# Substitutions in a minibinder against a GspD-like N0 domain protein

The target was a GspD-like N0 domain-containing protein from a Bdellovibrionales bacterium, or possibly one domain of it. Its site was mostly helical, with leucine and methionine side chains among polar and positively charged ones.

Target sequence: MKNAFKISLLLVCFLSINVYASKKFDFSFKEKNILNVLSEYSEKTGTQFIVSPAVRGKISIIFPEEVTKEQAFNALSTSLALNGYTTIKEGESLKVLPARVAQRSNLEIYDSLPPAQPERMITYIYKLKTRSAEEIFKNLRMLNSKDGETQVDAKSKSLIFTDWVTNIQRIHHLLAKLDK

Starting binder: SALNREFRRLLDEFARRYADPSTSPEQLRQLMARIIDVYRRLLDNGMEPEGEEKFDRYLIAVMLM

The binder had 65 residues, so all higher residue numbers below belong to the target. Its second and third helices met two target stretches, Lys138 to Leu143 and Arg170 to Leu178.

Each round altered the incumbent, the best design so far. All structures and effects on binding were computed predictions, not measurements.

## Round 1: tyrosine 39 to glutamine

Tyr39, in the second helix, rested against the target's Arg170. When glutamine was modeled there, the complex was about as stable as before, and the incumbent stayed. The variant's pose was uncertain, but the tie suggested that the ring contributed little at this stage.

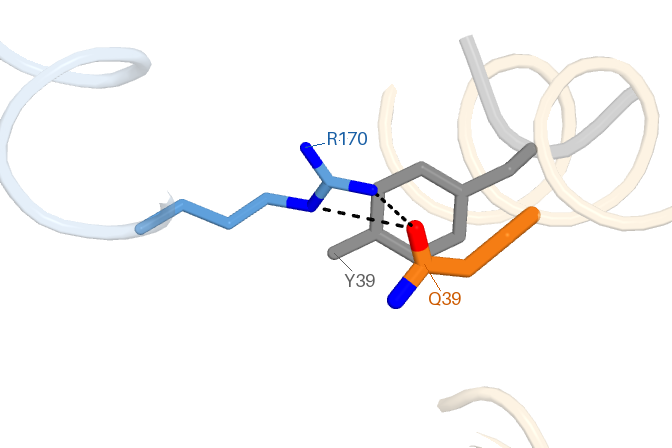
Tyrosine 39 (gray) to glutamine (orange), with the target's Arg170 in blue. These views use one predicted model apiece and draw its polar contacts as dashes; the text follows the consensus of the predictions, so the two can differ.

## Round 2: isoleucine 60 to aspartate

Ile60, in the third helix, lay against Lys177 and Leu178. After the substitution, predicted affinity was lower. No reliable pose emerged; perhaps this design could not make up for the lost nonpolar contact.

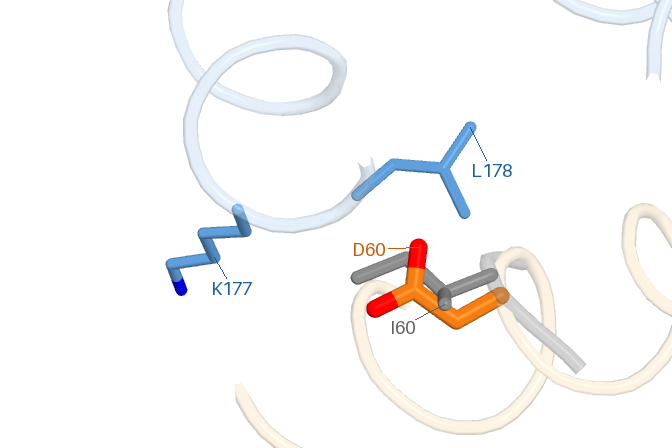
Isoleucine 60 to aspartate, overlaid on the earlier pose beside target Lys177 and Leu178.

## Round 3: aspartate 56 to tyrosine

Asp56, in the third helix, touched Leu174 and formed a salt bridge with Lys177. The prediction was that tyrosine weakened binding. Its contacts were unresolved, but a neutral ring cannot form a salt bridge, which was the likely cost.

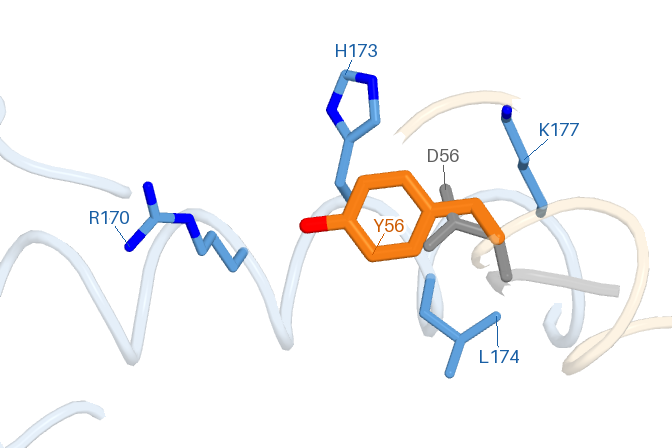
Aspartate 56 to tyrosine, with target Arg170, His173, Leu174 and Lys177.

## Round 4: alanine 33 to methionine

Ala33, in the second helix, only grazed Met142. When methionine was modeled, the complex was greatly stabilized, and this variant became the incumbent.

Met33 reached both Met142 and Leu143. Its long, flexible side chain probably covered nonpolar surface that alanine's methyl group could not. Elsewhere, Tyr39 gained packing and a hydrogen bond with His173, and Met65 gained a backbone hydrogen bond to Asn139, while Met32 lost touch with Met142.

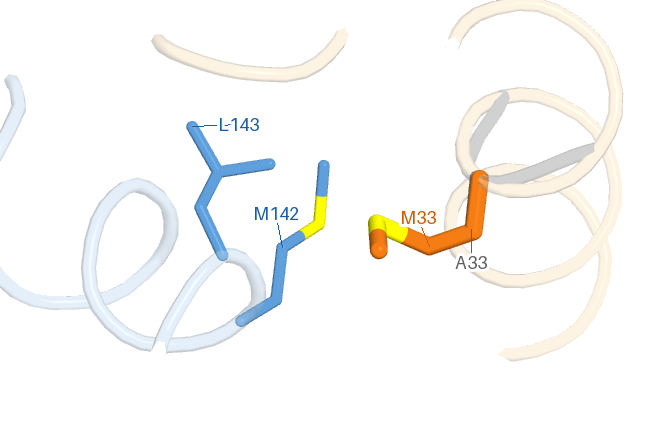
Alanine 33 to methionine beside target Met142 and Leu143, with the old binder overlaid on the new pose.

## Round 5: phenylalanine 55 to asparagine

In the new incumbent, Phe55 of the third helix leaned on Leu174 and Lys177. With asparagine, computed affinity was far lower. The binder could not be placed reliably, but a small amide was presumably a poor replacement for a ring covering leucine and lysine's hydrocarbon stem.

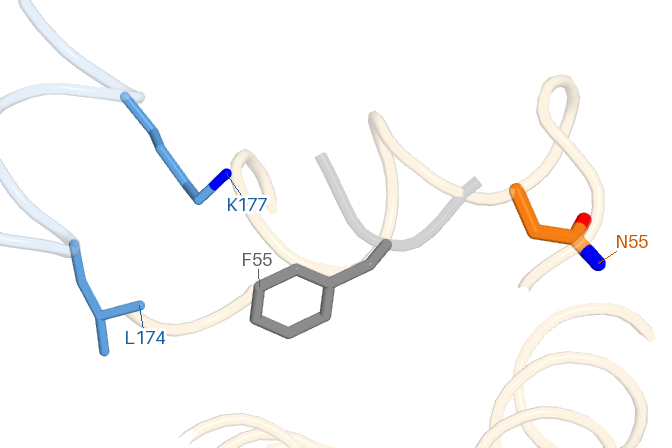
Phenylalanine 55 to asparagine, overlaid on the earlier pose beside target Leu174 and Lys177.

## Round 6: methionine 33 to tyrosine, isoleucine 60 to glutamine, leucine 64 to asparagine

Met33 contacted Met142 and Leu143, Ile60 met Leu178, and Leu64, ending the third helix, touched Glu135. Together, the substitutions were predicted to weaken binding greatly. The pose was doubtful. Making these nonpolar side chains more polar may have spoiled their packing, though no single substitution could be blamed.

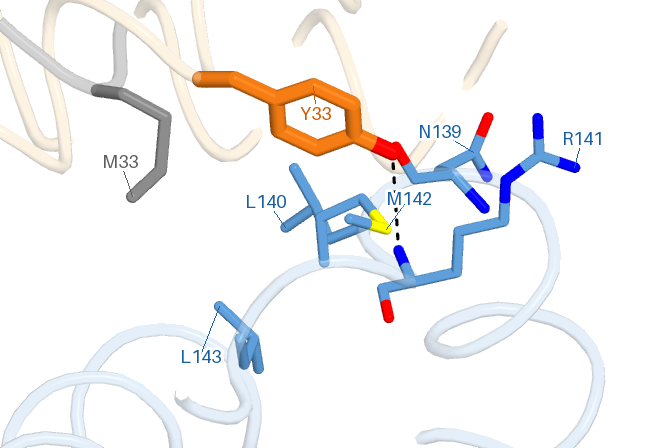
Methionine 33 to tyrosine, with target residues Asn139 through Leu143.

## Round 7: isoleucine 60 to aspartate

This substitution returned in the Met33 incumbent, where Ile60 touched Leu178. The modeled complex was strongly destabilized. There was again no dependable pose, and the charge apparently did not repay the lost hydrophobic contact in this background.

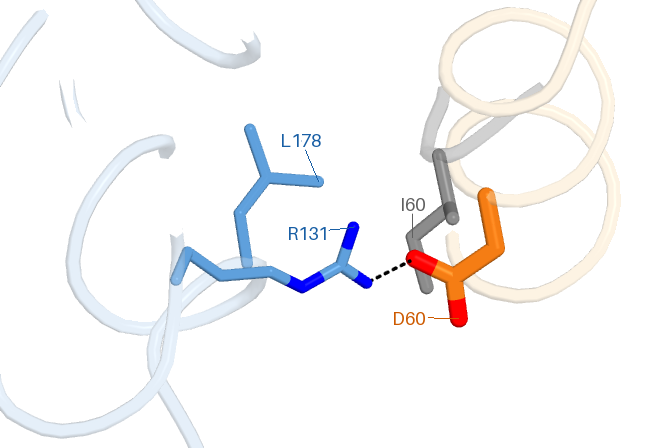
Isoleucine 60 to aspartate, with target Arg131 and Leu178.

## Round 8: aspartate 12 to glutamate

Asp12, in the first helix, had no consistent contact with the target. After the substitution, predicted affinity was about the same, and the incumbent stayed. Glu12 made no lasting contact either, so a longer side chain with the same charge probably mattered little.

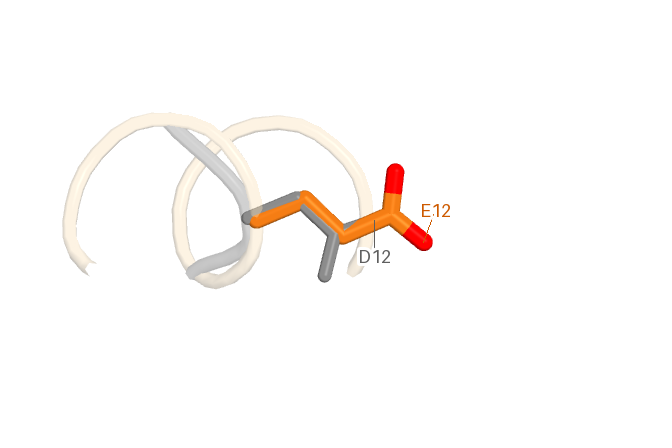
Aspartate 12 to glutamate, with no target residue near enough to draw.

## Round 9: tyrosine 39 to tryptophan, phenylalanine 55 to tyrosine, methionine 63 to histidine

Tyr39 hydrogen-bonded to His173 and Lys177 and lay against both and Leu174. Phe55 also met Leu174 and Lys177. Met63, in the third helix, nestled among Asn139, Leu140, Met142, Leu143 and Leu178, with a backbone hydrogen bond to Asn139.

The combination was expected to weaken binding severely, and its geometry remained uncertain. Polar histidine in a largely hydrophobic pocket was a plausible cause, but either enlarged aromatic side chain could also have interfered.

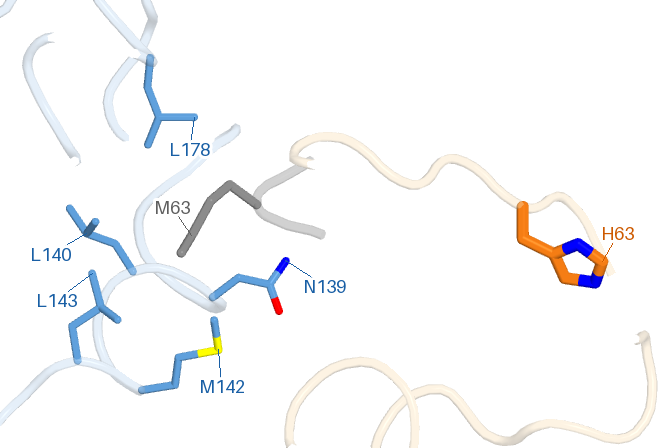
Methionine 63 to histidine, overlaid on the earlier pose among target Asn139, Leu140, Met142, Leu143 and Leu178.

## Round 10: arginine 29 to methionine, methionine 33 to asparagine, methionine 63 to glycine

Arg29, in the second helix, hydrogen-bonded to Asn139 and touched Met142. Met33 and Met63 both covered Met142 and Leu143, the latter from within its pocket. When these substitutions were modeled, the complex was greatly destabilized, with no trustworthy placement. An emptied pocket, reduced nonpolar cover and a lost hydrogen bond could all have contributed.

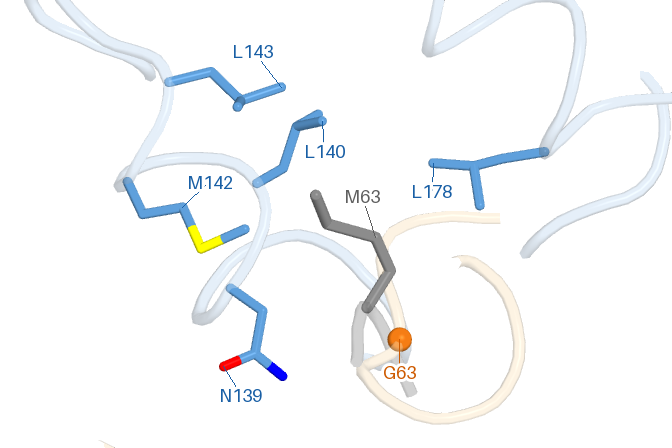
Methionine 63 to glycine, overlaid on the earlier pose among target Asn139, Leu140, Met142, Leu143 and Leu178.

## Round 11: leucine 64 to serine

Leu64 rested on Glu135. After this lone substitution, predicted affinity was much lower. The new contacts were unclear, but serine was probably too small and polar to cover glutamate's methylene groups. Even charged residues offer some nonpolar surface.

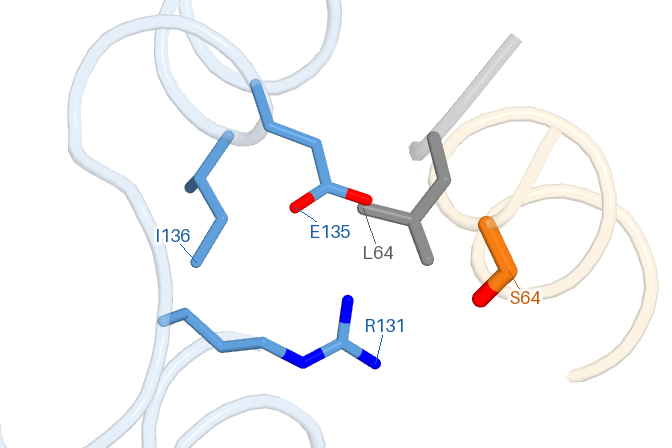
Leucine 64 to serine, with target Arg131, Glu135 and Ile136.

## Round 12: glutamate 52 to leucine

Glu52, in the third helix, formed a salt bridge with Lys177. Leucine was predicted to weaken binding sharply. Although the pose was unsettled, the likely reason was that added hydrophobicity could not replace the charge pair.

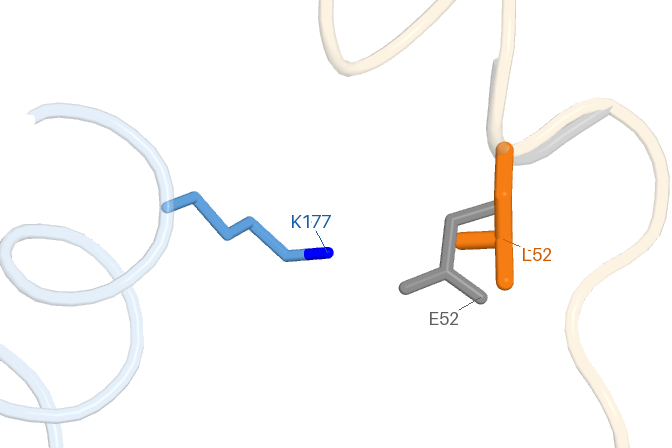
Glutamate 52 to leucine, overlaid on the earlier pose beside target Lys177.

## Round 13: tyrosine 18 to glutamine, arginine 40 to phenylalanine, isoleucine 60 to aspartate

Tyr18, in the first helix, made no persistent target contact. Arg40, in the second, pressed against the like-charged Arg170, and Ile60 touched Leu178. When the three substitutions were modeled, the complex was greatly stabilized, and all were carried into the new incumbent.

Phe40 lay against Arg170, His173 and Leu174, plausibly replacing repulsion with aromatic packing. Asp60 kept the Leu178 contact and formed a salt bridge with Arg131, while Gln18 stayed out of the interface. Met32 regained Met142, and Leu59 lost contact with Lys177.

Aspartate 60 alone had twice lowered predicted affinity, so it either helped only in this setting or had its cost outweighed. No variant isolated the source of the gain.

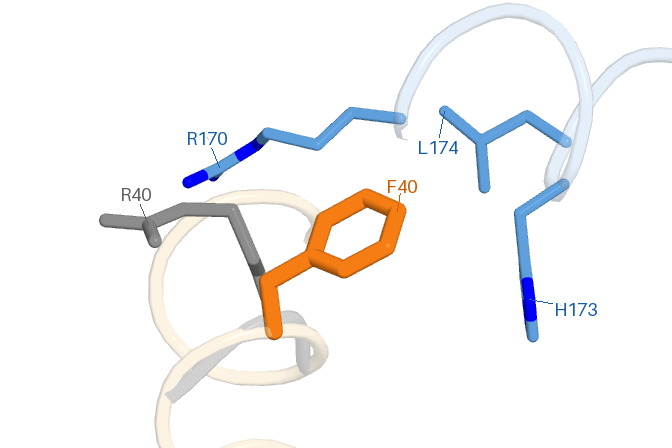
Arginine 40 to phenylalanine, with target Arg170, His173 and Leu174.

## Round 14: aspartate 56 to glutamine

Asp56 still formed its salt bridge with Lys177. After the substitution, computed affinity was far lower. Gln56 merely brushed Lys177 and Lys180, and Met63 lost contact with Leu143. As with tyrosine earlier, the missing negative charge seemed the best explanation.

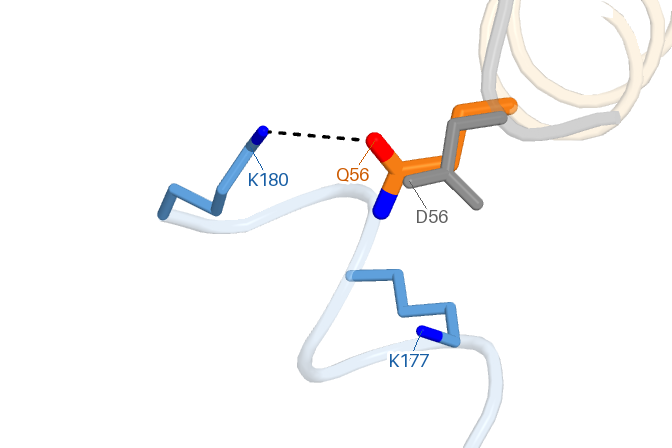
Aspartate 56 to glutamine, with target Lys177 and Lys180.

## Round 15: phenylalanine 40 to aspartate, aspartate 56 to tryptophan, valine 62 to leucine

Phe40 covered Arg170, His173 and Leu174, and Asp56 paired with Lys177. Val62, in the third helix, touched Met142 and made a backbone hydrogen bond to Asn139. The prediction for this set was much weaker binding.

Asp40 formed a salt bridge with Arg170, Trp56 lay on Leu174 and Lys177, and Leu62 kept valine's contacts. However, Lys177 lost its salt bridges to Glu52 and Asp56, along with its hydrogen bond and packing with Tyr39. The new contacts probably could not offset losing that network and the Phe40 ring.

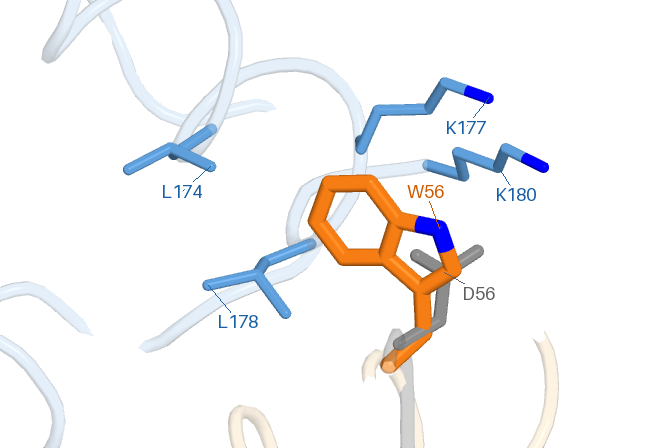
Aspartate 56 to tryptophan, with target Leu174, Lys177, Leu178 and Lys180.

## Round 16: leucine 42 to valine, leucine 64 to threonine, methionine 65 to leucine

Leu42, in the second helix, had no regular target contact. Leu64 touched Glu135, and the terminal Met65 made backbone hydrogen bonds to Lys138 and Asn139. With these substitutions, the modeled complex was strongly destabilized.

Neither Val42 nor Thr64 engaged the target steadily, and Leu65 kept only the bond to Lys138. Val62 lost its bond to Asn139, Met32 left Met142, and Asp60 left Leu178, although Ile36 gained packing with Leu143 and Asp56 with Lys177. A loosened binder C-terminus was a likely cause, consistent with the serine result at position 64.

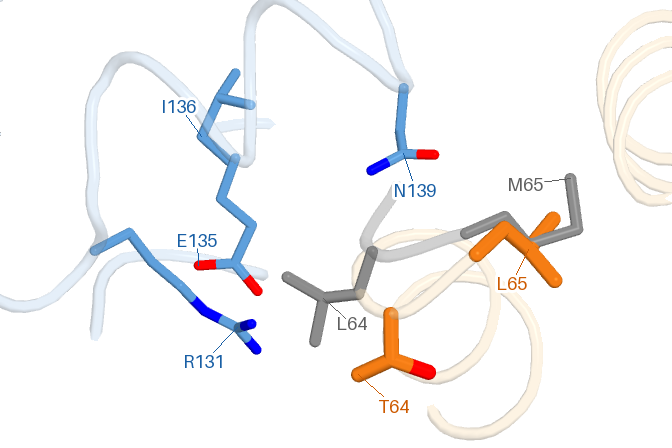
Methionine 65 to leucine and leucine 64 to threonine, with target Arg131, Glu135, Ile136 and Asn139.

## The final design

The round 13 design was the best overall, with far stronger predicted binding than the start. It carried alanine 33 to methionine, tyrosine 18 to glutamine, arginine 40 to phenylalanine and isoleucine 60 to aspartate.

Final binder: SALNREFRRLLDEFARRQADPSTSPEQLRQLMMRIIDVYFRLLDNGMEPEGEEKFDRYLDAVMLM

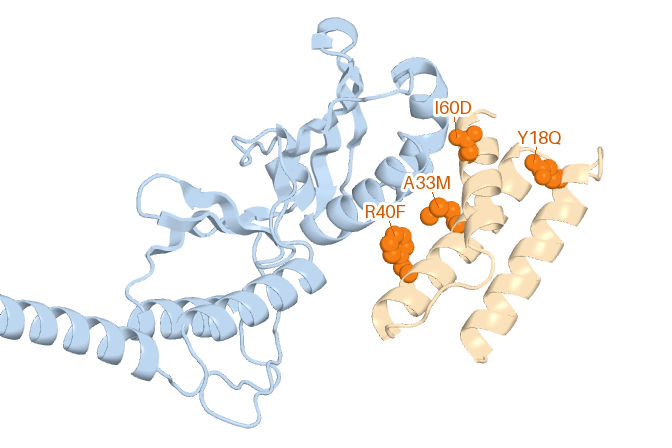
The final complex, with the target pale blue, the binder pale orange and side chains changed from the start as orange spheres.

## What the target wanted from a binder

The predictions favored substantial nonpolar side chains over the target's hydrophobic surface: methionine at binder position 33 against Met142, methionine at 63 among Leu140, Leu143 and Leu178, and phenylalanine at 55 against Leu174. They also favored leucine at 64 beside Glu135, with backbone hydrogen bonds tying the binder's C-terminus to Lys138 and Asn139.

Around Lys177, they favored acidic residues at 52 and 56, accompanied by Tyr39's hydrogen bond. Phenylalanine at 40 beside Arg170 and aspartate at 60 beside Arg131 were supported only as part of a combination.

The changes to avoid were neutralizing 52 or 56, putting small polar residues at 55 or 64, and introducing aspartate 60 alone. Less directly, the predictions also argued against polar or tiny residues at 33 and 63, and against a positive charge facing Arg170.